The binder covered a patch on the chemotaxis protein CheX from an unclassified Nocardioides. In the starting model, this surface consisted of a long loop rich in proline and other nonpolar residues, together with a neighbouring pair of strands and the turn between them. The binder was a minibinder of 75 residues with three helices. All structures and effects on binding here were computed rather than measured, with each outcome reflecting how a predicted interface was scored.

Target sequence: MTGTTVDSQIDELSELDVVSVVEEVWATFLGADAFMPLIPLAPGTPAPADPCWDAAITVAGAWQGIIMISLEAGLAHHVTEAMLGLEPGGEHSTEDVVDAVGELVNVIGGNIKGLVPGPSKLSLPMVARAPIRVSSLVELVRLPLAWGEHQLALVVGVPAGGDSVEVGT

Starting binder: ERLSYREAQYLKERFLYAALNPDSPLPTTPKEAKEIYEQAMDFLREELGEDGPDRDVTAEEADAVLRRFIEKLRR

At the start, the binder's Leu26 and Pro27, in the loop after helix 1, lay against target Leu41. Leu26 also touched target Ala42, with which Pro27 shared a hydrogen bond between backbones. On the binder's helix 2, Pro30 sat against target Ala146, Glu149 and Gln151, Ala33 against target Ile39, and Tyr37 against target Pro37.

The first variant combined Arg2→Gly + Tyr17→Arg + Ala19→Ser + Glu71→Ala, and the modelled interface improved. None of the original residues had held a steady contact with CheX. In the variant the binder shifted, and helix 1 engaged: Arg17 rested on target Leu16, Ser19 grazed target Pro40, Leu20 packed against the same proline, and Lys12 formed a hydrogen bond to the backbone of target Ala34. Gly2, near the N-terminus, and Ala71, in helix 3, stayed out of the interface. Recruiting helix 1 probably explained the gain, although no single mutation could be credited. All four were carried forward.

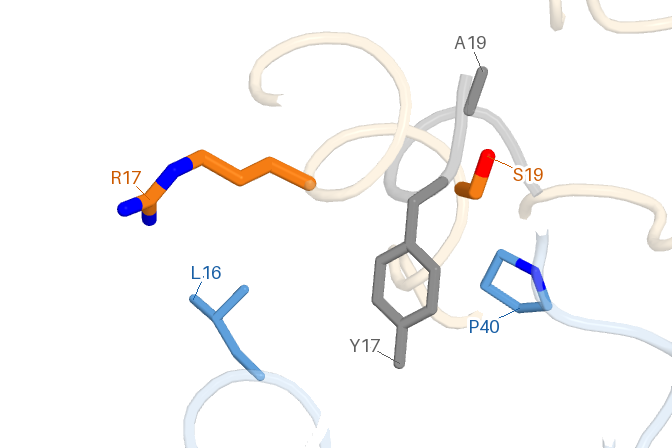
Tyr17→Arg and Ala19→Ser near target Leu16 and Pro40, with the old binder laid onto the new pose, old side chains in gray, new ones in orange and target residues in blue. These views use one predicted model apiece and draw its polar contacts as dashes; the description keeps to bonds found in a majority of the models.

Lys34→Val, in helix 2, left predicted affinity about the same. The lysine had only brushed target Ile39, whereas the valine settled against target Gly148 in the turn. Exchanging one peripheral contact for another apparently offered no net benefit, and Lys34 was kept.

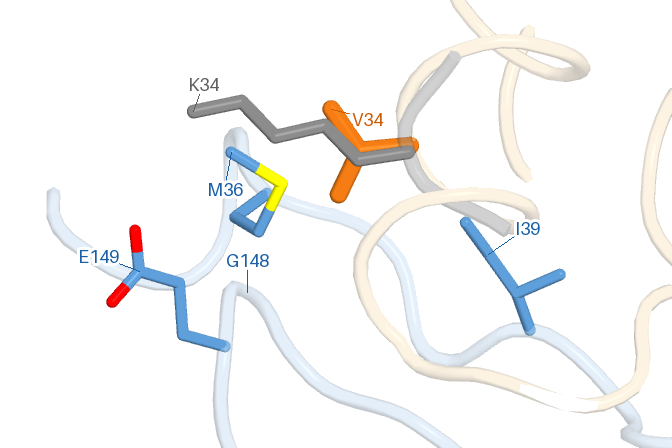
Lys34→Val beside target Met36, Ile39, Gly148 and Glu149.

Pro30→His, early in helix 2, ranked worse than the best design so far. Proline had fitted against target Ala146, Glu149 and Gln151, but histidine retained only Glu149. The compact proline ring probably matched this surface better than a larger, polar imidazole did, and its restricted backbone may also have suited the beginning of a helix. The mutation was dropped.

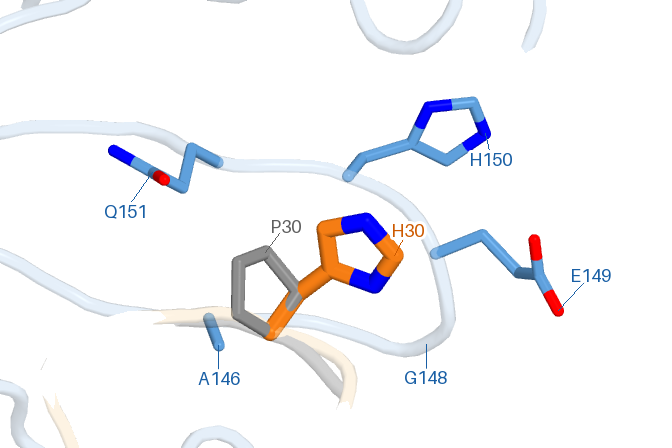
Pro30→His with target Ala146 and the stretch from Gly148 to Gln151.

With Leu16→Val + Leu20→Ala + Pro27→Leu + Ala33→Leu, the modelled interface deteriorated sharply. The binder could no longer be placed with confidence, so there were no new contacts to interpret. Beforehand, binder Leu16 had touched target Pro40, and Leu20 had covered target Glu15, Leu16, Val19 and Pro40. Pro27 and Ala33 had held the target loop at Leu41, Ala42 and Ile39. The variant thus removed nonpolar bulk from helix 1 while adding it at close contacts in the loop and helix 2. Either could have been harmful, and the effects could not be separated. None of the mutations was kept.

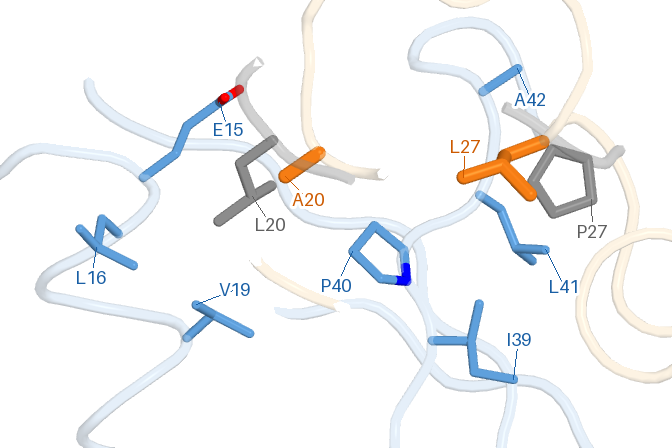
Leu20→Ala and Pro27→Leu laid onto the earlier design's pose, with target Glu15, Leu16, Val19 and Ile39 through Ala42.

Leu20→Phe, in helix 1, increased predicted affinity. Phenylalanine preserved the leucine's contacts with target Glu15, Leu16, Val19 and Pro40, and also reached target Leu143. Here a helix, a loop and a strand of CheX met in a largely hydrophobic patch, which the broader aromatic ring appeared to fill more completely. This variant became the best design so far.

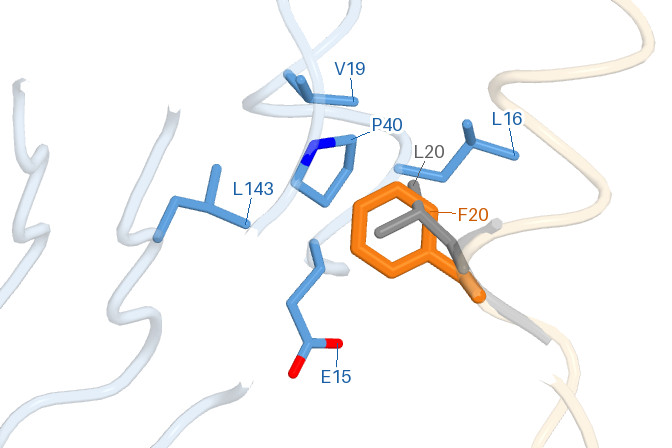
Leu20→Phe among target Glu15, Leu16, Val19, Pro40 and Leu143.

The predicted effect of Tyr5→Arg, near the start of helix 1, was strongly negative. Tyrosine had made only glancing contact with target Ala32, and arginine found no stable partner. Further along the helix, binder Leu16 lost its contact with target Val19, and Ser19 came away from target Pro40. The local change seemed too small for such a penalty, which suggested that the mutation had altered how the whole helix sat. Tyr5 stayed.

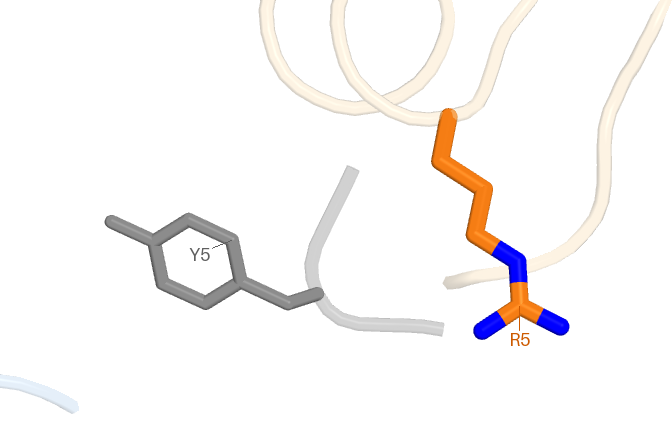
Tyr5→Arg with the old binder laid onto the new pose and no target residue near enough to draw.

Tyr37→Phe, in helix 2, was computed to be highly unfavorable. The ring still lay against target Pro37 and Ile39, but without the hydroxyl it lost both the hydrogen bond to the backbone of target Ala34 and its packing against that residue. New contacts from binder Phe15 to target Ile39 and from binder Leu16 to target Glu23 did not compensate. Because the two side chains differ only by that hydroxyl, the comparison pointed to the hydrogen bond as an important anchor on the target loop. Tyrosine was retained.

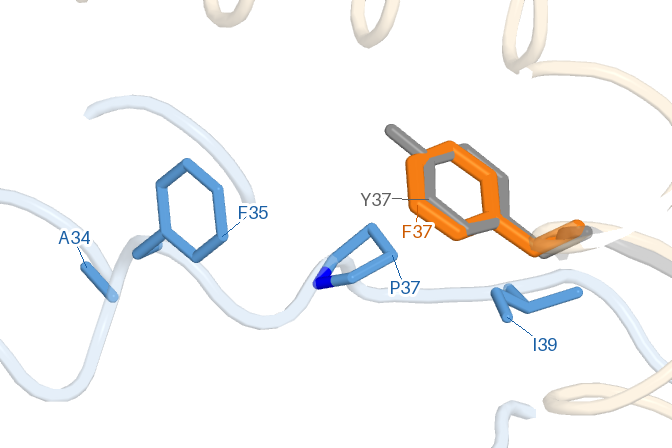
Tyr37→Phe with target Ala34, Phe35, Pro37 and Ile39.

Ser24→Phe, in the loop after helix 1, ranked far better. Neither side chain had a steady contact with CheX, so contacts at this position did not explain the result. The difference appeared at the far end of helix 1, where binder Tyr5 gained a hydrogen bond to target Asp33 and packed against target Asp33 and Phe35. The phenylalanine may have acted within the binder, adjusting the loop and the lie of the helix, but this remained conjecture. The mutation was adopted into the best design so far.

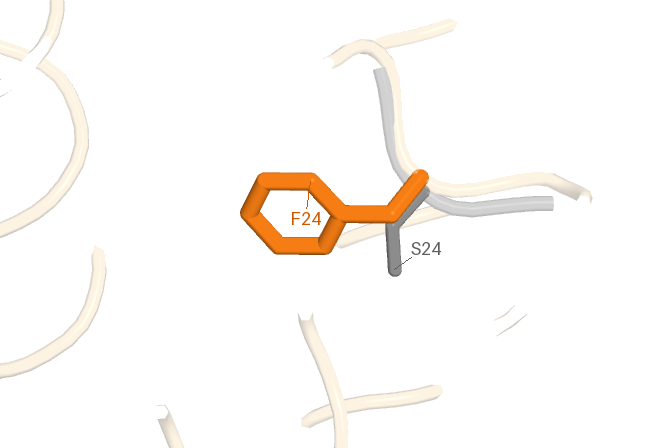
Ser24→Phe, with no target residue close enough to be shown.

Predicted affinity decreased steeply with Pro27→Val, in the same binder loop. Valine kept both the packing against target Leu41 and the backbone hydrogen bond with target Ala42, leaving no local explanation. However, binder Tyr5 and Gln9 lost contact with target Asp33. Proline restricts the backbone in a way that valine cannot, and that stiffness may have helped to position helix 1. Pro27 remained in place.

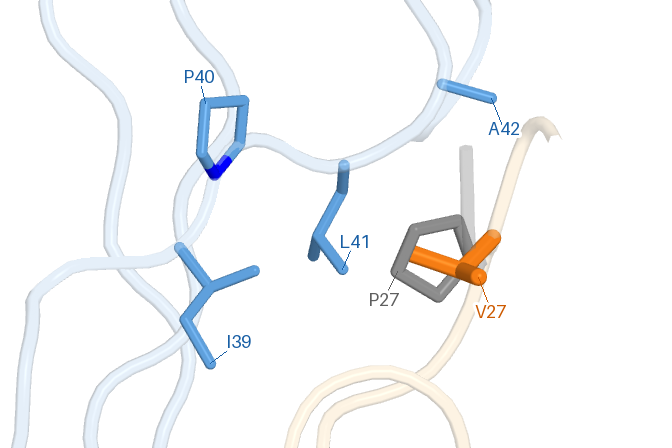
Pro27→Val alongside target Ile39, Pro40, Leu41 and Ala42.

Lys12→Leu, in the middle of helix 1, had a large negative predicted effect. Lysine had formed a salt bridge with target Glu23 while lying against target Ala34 and Pro37. Leucine kept only the Pro37 contact, and binder Tyr5 and Gln9 again parted from target Asp33. The site seemed to use both parts of lysine, its long hydrocarbon stem for packing and its charged tip for pairing with the acid. Leucine was not carried forward.

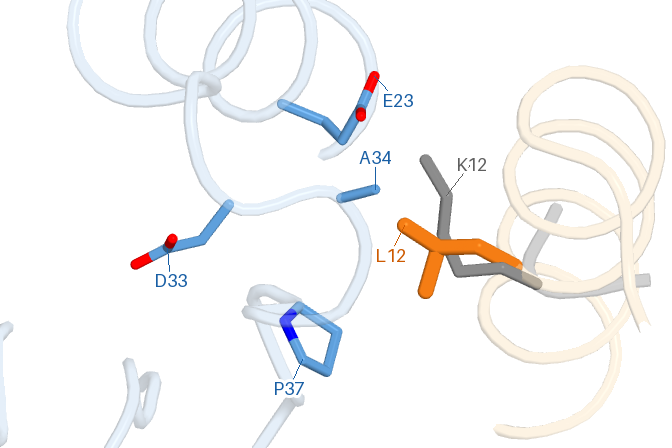
Lys12→Leu with target Glu23, Asp33, Ala34 and Pro37.

Tyr5→Arg was tried again, now in the presence of Phe24, and ranked worse. In this background the tyrosine had a hydrogen bond to target Asp33 and packed against both Asp33 and Phe35. Arginine held only Phe35, while binder Gln9 lost its contacts with target Asp33 and Ala34, including a hydrogen bond. No salt bridge formed despite the nearby aspartate, a reminder that opposite charges also need suitable geometry. The rigid aromatic ring probably seated this end of the helix better in both backgrounds, and it was kept.

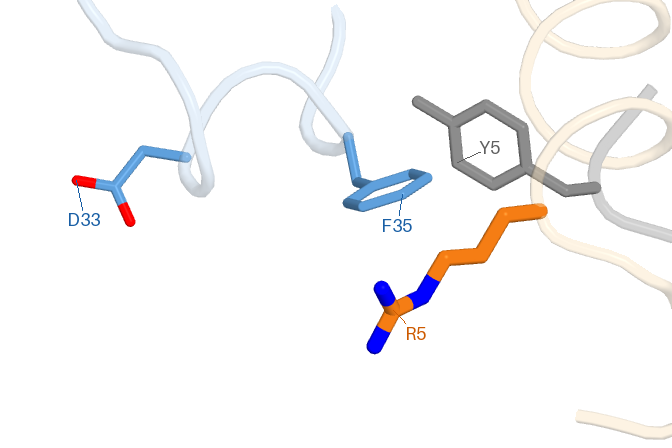
Tyr5→Arg next to target Asp33 and Phe35.

With Gln9→Glu, one turn further along helix 1, the modelled interface deteriorated. Glutamine had rested against target Asp33 and Ala34 and formed a hydrogen bond to the Ala34 backbone, whereas glutamate merely skimmed target Phe35. Binder Tyr5 lost its hold on Asp33, and binder Lys12 exchanged its packing against Ala34 for a hydrogen bond to that residue's backbone. Glutamate has nearly the shape of glutamine but lacks the amide donor and carries a negative charge, which plausibly made it a poor neighbour for the aspartate. Gln9 was retained.

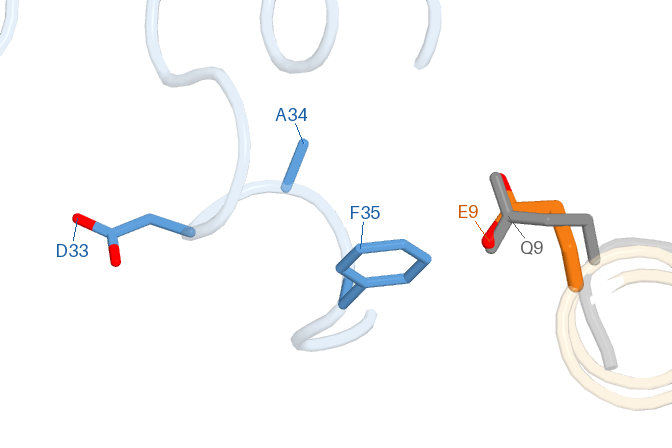
Gln9→Glu with target Asp33, Ala34 and Phe35.

Glu50→Asp, in the loop between helices 2 and 3, was computed to be neutral. Neither residue made steady contact with the target, and the exchange shortened the side chain without altering its charge. The best design so far kept Glu50.

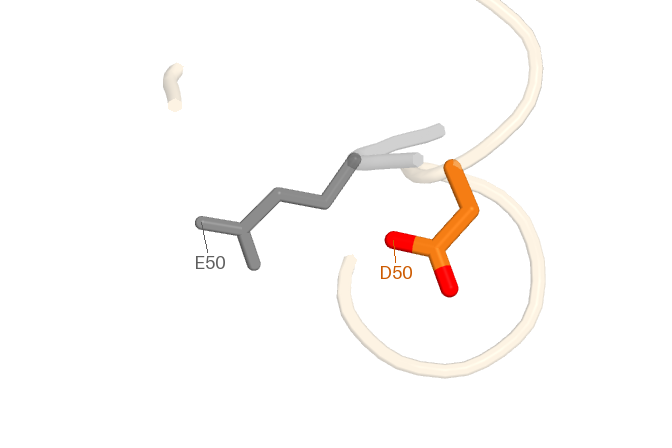
Glu50→Asp, with no target residue within drawing range.

Glu1→Pro, at the binder's N-terminus, ranked about the same. This position lay outside the interface before and after, so removing an acidic side chain there apparently mattered little. The mutation was not taken up.

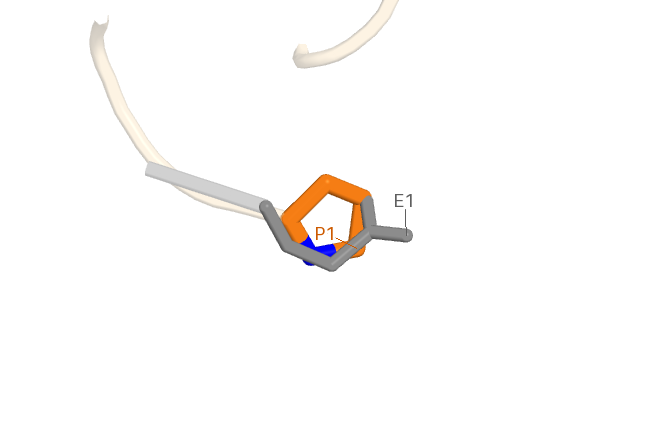
Glu1→Pro, with no target residue near enough to appear.

Gly52→Ala, also between helices 2 and 3, left the modelled interface essentially unchanged. Neither glycine nor alanine engaged CheX, and the loop seemed to tolerate the added methyl group without benefiting from it. Gly52 stayed.

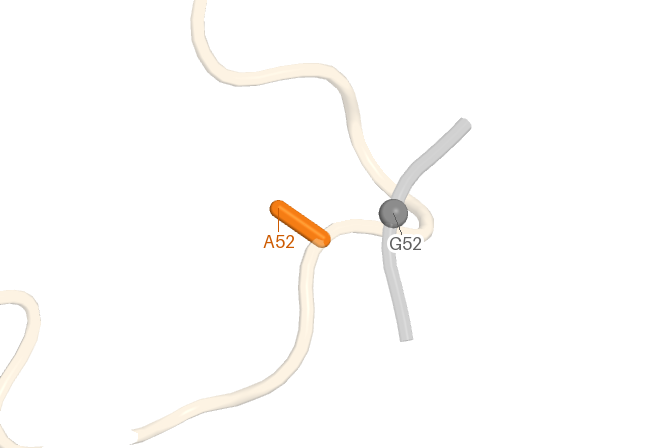
Gly52→Ala, with the target too distant for any residue to be drawn.

The combination Arg17→Met + Phe20→Ile + Leu26→Glu + Pro30→Phe ranked far worse. The prediction gave no reliable placement for the binder. In helix 1, Arg17 had touched target Leu16, and Phe20 had covered the hydrophobic patch extending to target Leu143. In the loop, Leu26 had lain along target Pro40, Leu41 and Ala42, a nonpolar stretch unlikely to welcome glutamate. In helix 2, Pro30 had fitted against target Ala146, Glu149 and Gln151, where a larger ring had already fared poorly. Several mutations were therefore suspect, but none could be singled out, and all were discarded.

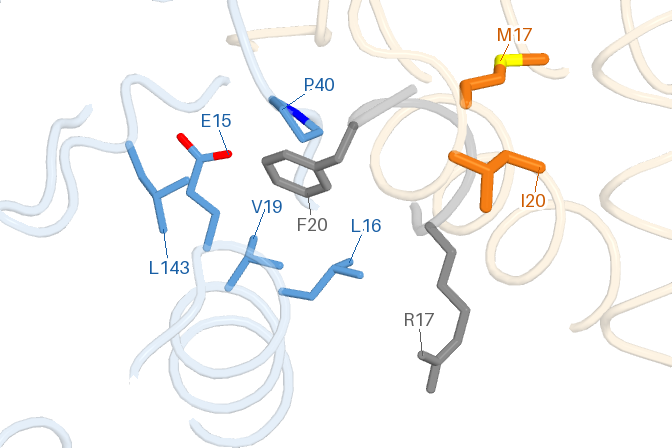
Phe20→Ile and Arg17→Met laid onto the earlier design's pose, with target Glu15, Leu16, Val19, Pro40 and Leu143.

Arg17→Leu, in helix 1, decreased predicted affinity. Both side chains packed against target Leu16, so the direct contact did not account for the difference. Elsewhere, binder Tyr5 and Gln9 lost their contacts with target Asp33. Arginine's length, or its positive charge beside an acidic target helix, may have favored a better seating of helix 1, although it formed no salt bridge with CheX. Arg17 was kept.

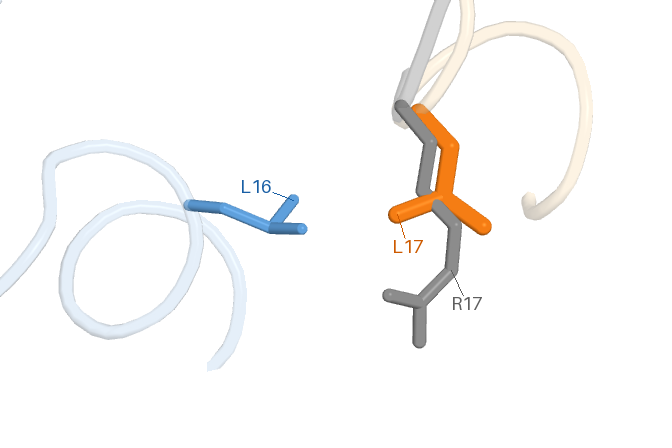
Arg17→Leu beside target Leu16.

Lys12→Val, in helix 1, was computed to be strongly unfavorable. The short, branched valine had no lasting contact with CheX, giving up the salt bridge to target Glu23 and the packing against target Ala34 and Pro37. Binder Tyr5 and Gln9 also disengaged from target Asp33. Together with the leucine variant, this suggested that position 12 needed reach and positive charge, which neither hydrophobic replacement supplied. Lysine was retained.

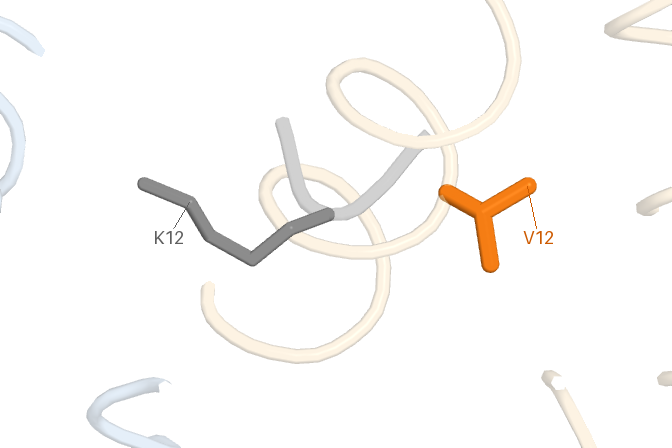
Lys12→Val with the old binder laid onto the new pose and no target residue close enough to draw.

The best design overall carried Arg2→Gly + Tyr17→Arg + Ala19→Ser + Leu20→Phe + Ser24→Phe + Glu71→Ala. It ranked far better than the starting binder, and its interface was predicted with confidence.

Final binder: EGLSYREAQYLKERFLRASFNPDFPLPTTPKEAKEIYEQAMDFLREELGEDGPDRDVTAEEADAVLRRFIAKLRR

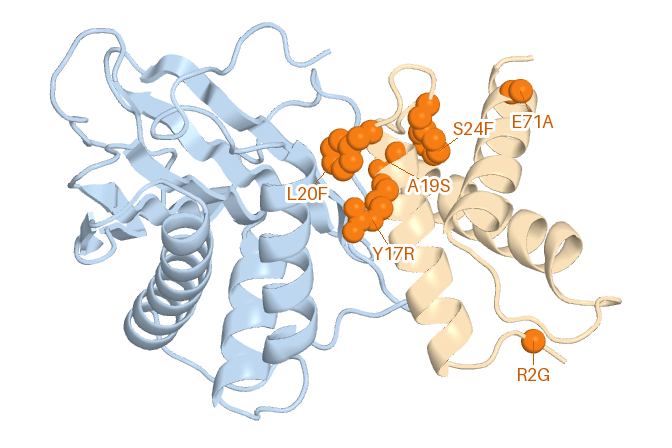
The whole final complex, with the target in pale blue, the binder in pale orange and the side chains that differ from the start as orange spheres.

Taken together, the predictions favored a binder that followed the CheX loop from Asp33 to Ala42 and also covered the adjacent target helix. Along the first half of binder helix 1, they favored specific polar partners: Tyr5 for target Asp33 and Phe35, the neutral amide of Gln9 for the target Ala34 backbone, and the long, positive Lys12 for target Glu23. The second half relied on packing, with an aromatic ring at position 20 in the patch around target Val19, Pro40 and Leu143. Binder Phe15, Leu16 and Ser19 added contacts, though none was varied alone, and arginine was preferred to leucine at position 17.

Beyond helix 1, the predictions favored proline at binder positions 27 and 30, and tyrosine at 37 with its hydroxyl available to the target backbone. The binder's nonpolar Leu26 and small Ala33 completed the contact with the target loop, but were changed only in combinations. Phenylalanine was strongly favored over serine at position 24 despite having no steady target contact, while the changes at 1, 34, 50 and 52 made little difference. The predictions argued against hydrophobic replacements for Lys12, arginine at 5, an acid at 9, loss of the Tyr37 hydroxyl, replacement of either interface proline, and changing several packing residues at once. A recurring warning sign was the start of helix 1 losing contact with target Asp33, even when the mutated residue kept its own contacts.